# Designing a minibinder for chemotaxis protein CheW

The target is CheW from unclassified Bacillota: MKKKITDPALAEELNGADSGPENDDKQFVVFQLGGETYGIEISRVREIIVMQELTTLPRTAEYVKGIINLRGTVIPVYDLAGKFGLDSSAATKSTRIMVVEVKGYTVGMIVDMVSEVVRIPPEVIEPPSSLMTNGLNEQFIEGIANYSDRLIIILNLGNTLAADISFAC

The starting binder is: PPRERVATFDYEGRTYRVRATPDEDDNTYRLEIVDEDGNRLVLTVAGNGDEEETFDQFFEDLPIYIAKLEAQQ

Predicted starting complex, target first:
Amino acid sequence: MKKKITDPALAEELNGADSGPENDDKQFVVFQLGGETYGIEISRVREIIVMQELTTLPRTAEYVKGIINLRGTVIPVYDLAGKFGLDSSAATKSTRIMVVEVKGYTVGMIVDMVSEVVRIPPEVIEPPSSLMTNGLNEQFIEGIANYSDRLIIILNLGNTLAADISFAC
Amino acid sequence: PPRERVATFDYEGRTYRVRATPDEDDNTYRLEIVDEDGNRLVLTVAGNGDEEETFDQFFEDLPIYIAKLEAQQ
């Protein structure tokens, strides 16, 4: 346990921090799913939490893994690999639930690993074409970037989860 | 005495000061990250019921939170 580092001076310094301006950058959280690399805008990511036990729901698709109670709010958690028809991997130490906002709803997405955050110039993001989709449903893809010698599939979260989110009505 | 973890974290040639504090609710932690210029990110994250494992995995994810700090400037 590493909680013996309690430094009042450091804590005081943290409480007095100021902010500076920063804008114009579009950044993507990059994550792994089924051996492929995906990205979503960092502004859509609320938090990244460790894998935990989920409350399963009866009579849902297999990729609807269940729900969690996040600080008093119940949110659904989806296995994106299962939704995309990829092989679902057993959870590892790297498995995360990404908590994101989609169309005003907060949902969780199980991913194999969250890798990094990258800045991707808009001009290197190509529209999804049949040549670049790798068999994924084109409506789930906002674009594909060839950046730093690798392909990053930029997800359209609204389209990816639209049916799952609107079922509440 | 406070039951918090306070540390520094070196990333890409910069040093960040990090404080993680258990909230009153179980499995909830308040995270504060401050860069060298005094810019600050404060958020609440959920753990998995194992405090040490949660902190270890949070520290693995610090680069993501650092990027959020820099994007919100």

All structures and binding outcomes here are computed predictions, not laboratory measurements.

## E4W/N48M/D61Q

What follows from two hydrophobic loop replacements and a neutralized helix aspartate?

Predicted affinity is lower, so the starting design stays. Originally, binder Asn48 rests against target Val50 and Gln52, Asp61 forms a salt bridge with target Arg96, and Glu4 only grazes CheW. The variant has no reliable binding pose, so its contacts are unknown.

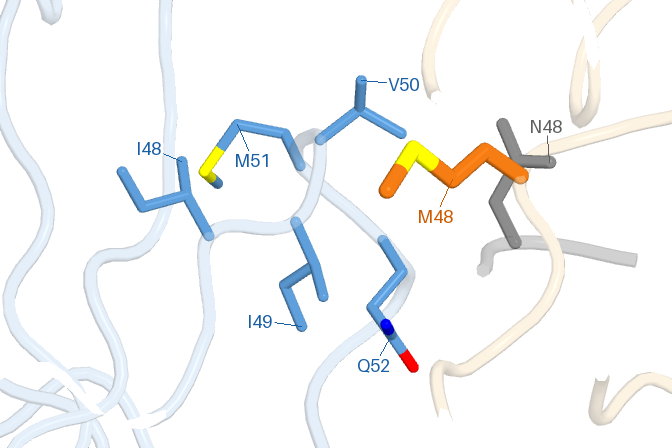
N48M near target Val50, Met51 and Gln52, with the old side chain gray, the new one orange and target residues blue. Each close-up shows one of several predicted models, with close polar atoms joined by dashes; the description keeps to bonds found in a majority of the models.

## V34F/Q57R

How does the binder fare with phenylalanine in strand 3 and arginine in the helix?

Predicted affinity is essentially unchanged, and neither replacement is kept. The pose shifts, and binder Phe34 finds no lasting contact. Arg57, like the glutamine before it, lies against target Val50 and Arg96, though it brings two positive charges close together.

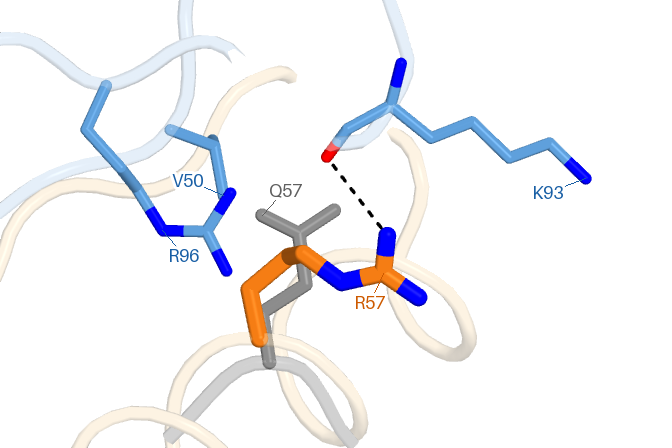
Q57R beside target Val50, Lys93 and Arg96.

## Y11F/R40V/A46S/I64V

What happens when three strand replacements accompany a smaller hydrophobic residue in the helix?

Predicted affinity is far higher, making this the best design so far. Binder Ser46 hydrogen-bonds to target Arg71, which alanine only brushed. In a shifted pose, Val64 keeps target Ile48 and Val117 while trading Val114 and Glu116 for Val29, and binder Tyr65 gains contact with target Glu47. The new hydroxyl and a snugger hydrophobic fit may both help, though neither is tested alone. Binder Phe11 and Val40 make no steady contact with CheW.

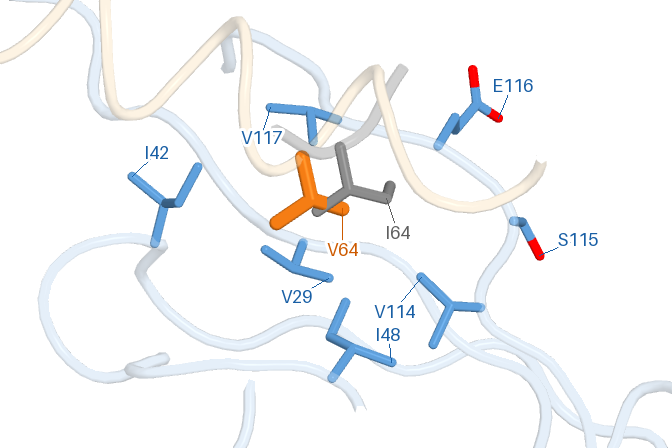
I64V among target Val29, Ile48, Val114 and Val117.

## N48M/Y65F

What comes of making one loop position and one helix position less polar?

The variant has much lower predicted affinity and is dropped. Binder Asn48 previously touched target Val50, while Tyr65 hydrogen-bonded to the backbone of target Ile48. Phenylalanine lacks the hydroxyl for that bond, a plausible cost, but no dependable pose emerges and methionine may share the blame.

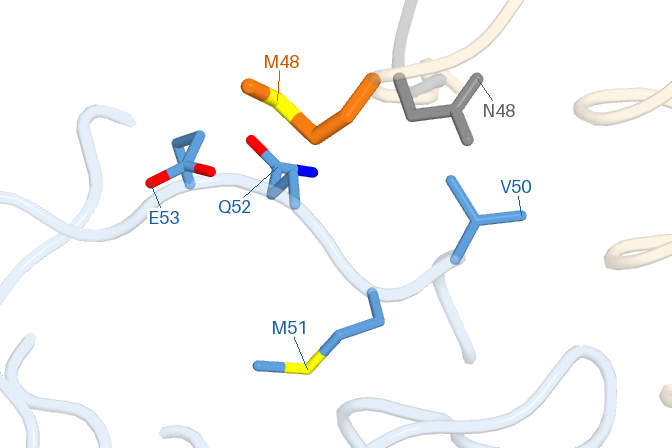
N48M near target Val50, Met51 and Gln52, with the variant laid onto the earlier pose.

## Q57S/D61F/L62A/K68R

How does the helix respond to four replacements at once?

Predicted affinity falls sharply, with no trustworthy pose, and the set is discarded. It alters binder Gln57 and Asp61, both partners of target Arg96, and Lys68, which lies against target Ile42 and hydrogen-bonds to the target's Val45 backbone. Binder Leu62 had no steady interface role. The individual effects cannot be separated.

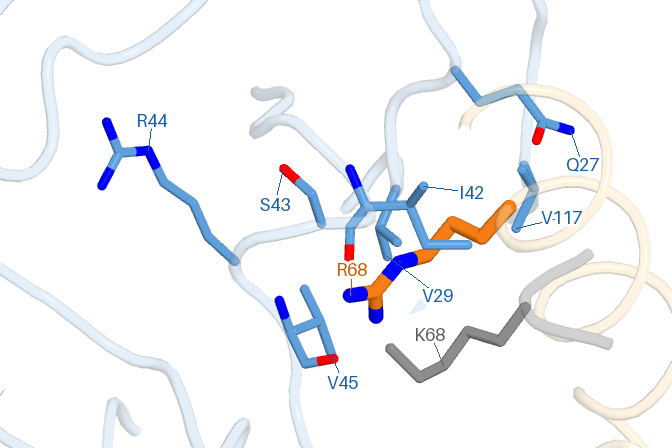
K68R near target Ile42 and Val45, with the variant superimposed on the earlier pose.

## N48D/Q57K/E60I/D61T

What does redistributing charge across a loop and the helix do?

It gives far lower predicted affinity and is not carried forward. Binder Glu60 and Asp61 both formed salt bridges with target Arg96. Removing both acids while adding a lysine nearby may suit that arginine poorly, but the variant's placement is too uncertain to tell.

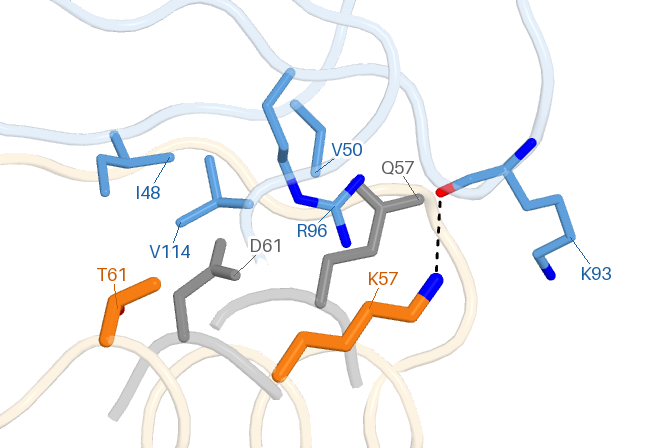
Q57K and D61T near target Ile48, Val50 and Arg96.

## E24P/D37Q/E52D/Q57N

What if two helix side chains shorten and two loop residues change?

Predicted affinity is lower, and the best design so far stands. Binder Asn57 still touches target Val50 and Arg96 and hydrogen-bonds to the latter, while the other positions make no steady contact before or after. These contacts do not explain the decline.

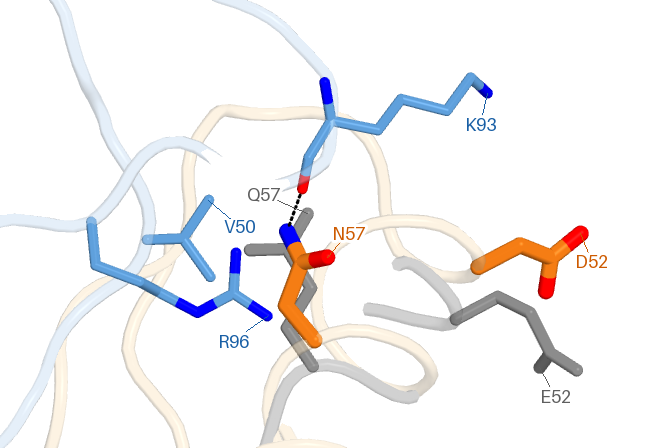
Q57N and E52D with target Val50, Lys93 and Arg96.

## Y65H/A71D

How do histidine and aspartate perform toward the helix's end?

They lower predicted affinity and are set aside. Binder His65 merely grazes target Ile48, losing tyrosine's backbone hydrogen bond, and Asp71 is as marginal to the interface as alanine was. The pose shifts: binder Thr44 and Ser46 lose their bonds to target Arg71. These losses seemingly outweigh gains that include a salt bridge from binder Glu12 to target Arg119.

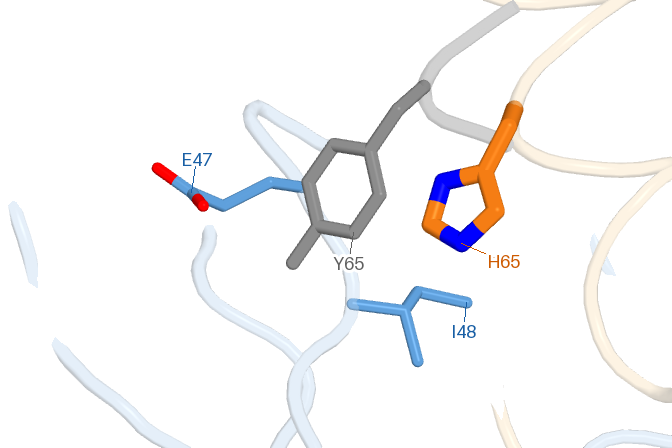
Y65H beside target Glu47 and Ile48.

## V34T/L41F/Q57S

What results from pairing two strand replacements with a serine in the helix?

Predicted affinity is higher, and all three carry forward. Binder Ser57 only skims target Val50 and Arg96, where glutamine packed, and positions 34 and 41 still lack steady contacts. Elsewhere, binder Glu12 gains a salt bridge with target Arg119, and Lys68 settles against target Val45. The benefit may therefore be indirect.

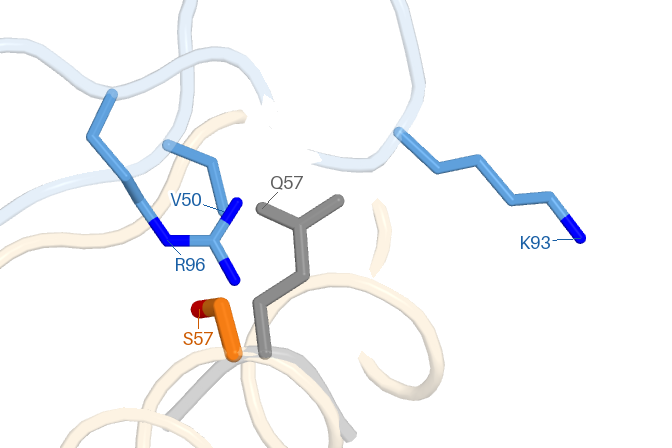
Q57S near target Val50, Lys93 and Arg96.

## P63A/K68N

What is the effect of replacing the helix's proline and lysine?

Predicted affinity is much lower, and the pair is rejected. Binder Pro63 only brushed target Val117, whereas Lys68 lay along target Ile42 and Val45 and bonded to the latter's backbone. Asparagine may be too short to do likewise, although there is no reliable pose to check.

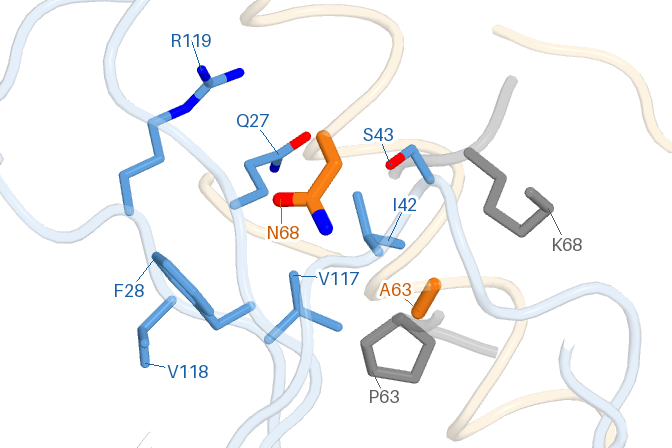
K68N and P63A near target Ile42 and Val117, with the variant laid onto the earlier pose.

## E12F/G47A

How do two more hydrophobic loop residues affect the design?

A large drop in predicted affinity rules them out, and the pose is unresolved. Phenylalanine cannot reproduce binder Glu12's salt bridge with target Arg119. Binder Gly47 hardly touched CheW, but glycine may permit a loop shape that alanine strains.

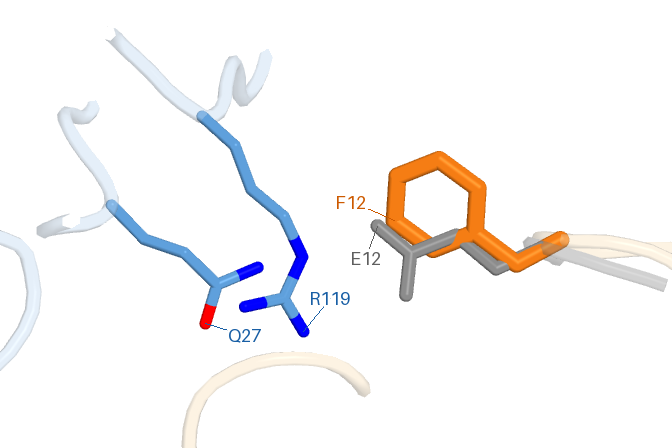
E12F near target Gln27 and Arg119, with the variant overlaid on the earlier pose.

## S46G/G47A/E60V/A67Q

What happens when strand 4, the following loop and the helix change together?

This variant's predicted affinity is far lower, its pose is uncertain, and nothing is kept. The binder gives up Ser46's hydroxyl, a partner of target Arg71, and Glu60's charge, paired with target Arg96. Glutamine also adds polar bulk where binder Ala67 met target Val117. Any of the four replacements could contribute.

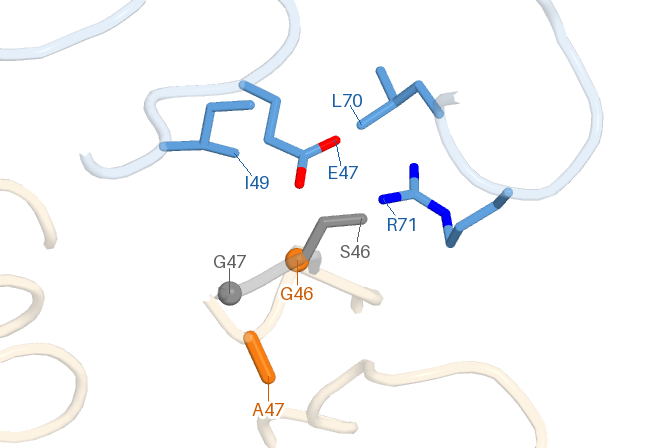
S46G and G47A near target Glu47 and Arg71, with the variant placed on the earlier pose.

## D37R/D61N

What does the binder make of giving up two aspartates, in a loop and the helix?

Predicted affinity rises, and this becomes the best design so far. Binder Asn61 stays against target Ile48 without the salt bridge to target Arg96, which keeps binder Glu60 and gains a hydrogen bond with binder Ser57. Binder Pro63 takes over from Ala67 against target Val117. A small neutral amide may suit this partly hydrophobic spot, but binder Arg37 could also matter despite lacking steady contact.

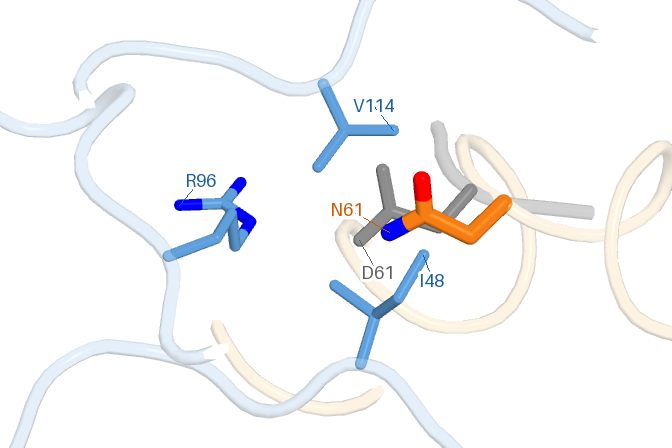
D61N beside target Ile48, Arg96 and Val114.

## T15R/E70Q

What if strand 2 gains a positive charge and the helix loses a negative one?

Predicted affinity stays about level, so neither replacement is adopted. Neither original residue contacted CheW steadily. Binder Arg15 does not either, and Gln70 only grazes target Arg119. Binder Arg14 no longer sits near that like charge, with no evident net benefit.

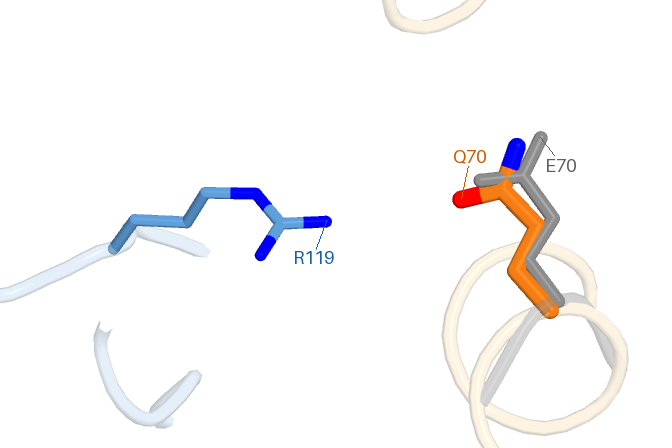
E70Q near target Arg119, with the old binder laid onto the new pose.

## S46Q/T54D/K68E

How does a longer strand residue combine with two new helix acids?

Predicted affinity is far lower, and the variant, lacking a credible pose, is dropped. Glutamate cannot donate the hydrogen bond that binder Lys68 gave the target's Val45 backbone. Glutamine may also fit poorly where binder Ser46 met target Arg71, and Asp54 puts charge where threonine grazed target Val50.

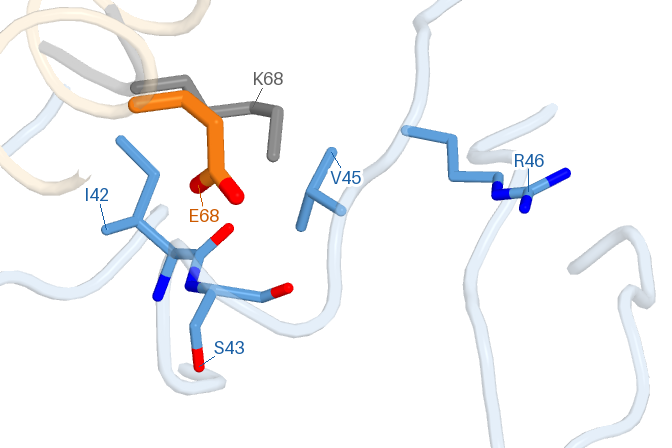
K68E near target Ile42, Val45 and Arg46, with the variant superimposed on the earlier pose.

## S46N/A67L

What comes of enlarging one side chain in strand 4 and another in the helix?

The result is much lower predicted affinity, so neither is retained. Binder Asn46 keeps serine's bonds to target Glu47 and Arg71, adding contacts with target Ile49, Leu70 and the Asn69 backbone. Binder Leu67 presses against target Gln27, Ile42 and Val117, which alanine only skimmed, while binder Pro63 loses its contact with that valine. The contacts, mostly gains, do not explain so large a decline.

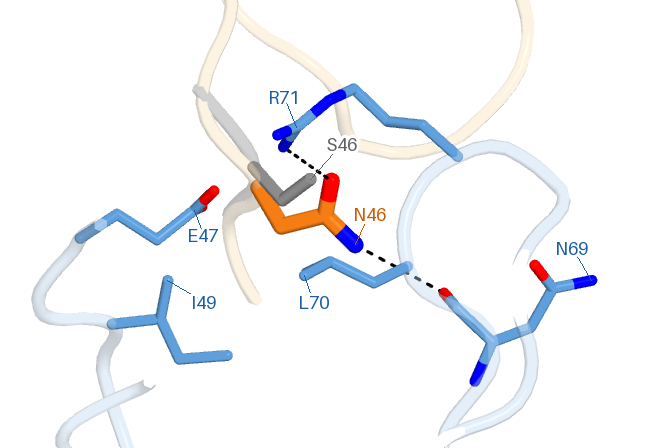
S46N among target Glu47, Ile49, Asn69, Leu70 and Arg71.

## Y11F/V34T/D37R/R40V/L41F/A46S/Q57S/D61N/I64V

The best design overall carries these replacements, with far higher predicted affinity than the start and a confidently modelled interface: PPRERVATFDFEGRTYRVRATPDEDDNTYRLEITDERGNVFVLTVSGNGDEEETFDSFFENLPVYIAKLEAQQ

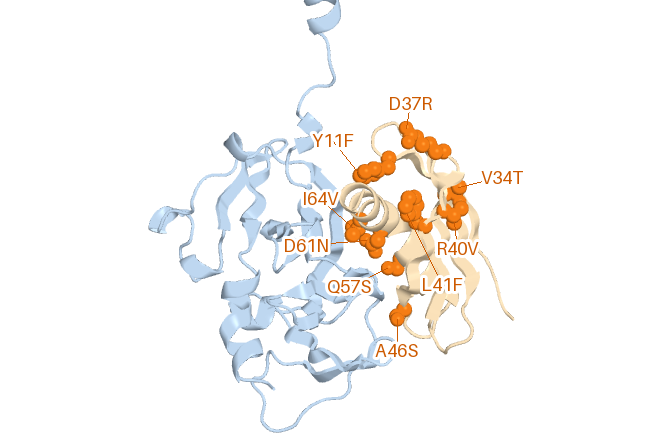
The final complex, with CheW pale blue, the binder pale orange and side chains that differ from the start as orange spheres.

## What CheW wants from a binder

The predictions favor a helix presenting compact hydrophobic residues: Val64 against target Val29, Ile42, Ile48 and Val117, with Pro63 alongside. They also favor side chains that reach the target's backbone, namely binder Tyr65 to target Ile48 and Lys68 to target Val45.

Around target Arg96, the favored binder combination is acidic Glu60 with small, neutral Ser57 and Asn61. Outside the helix, binder Thr44's backbone and the small hydroxyl-bearing Ser46 hold target Arg71, Asn48 meets target Val50 through Gln52, and Glu12 pairs with target Arg119.

The predictions argue against replacing binder Ser46, Gly47, Asn48, Glu60, Tyr65 or Lys68, and against adding bulk simply to gain contacts. Because every variant combines replacements, these single-position preferences remain inferences.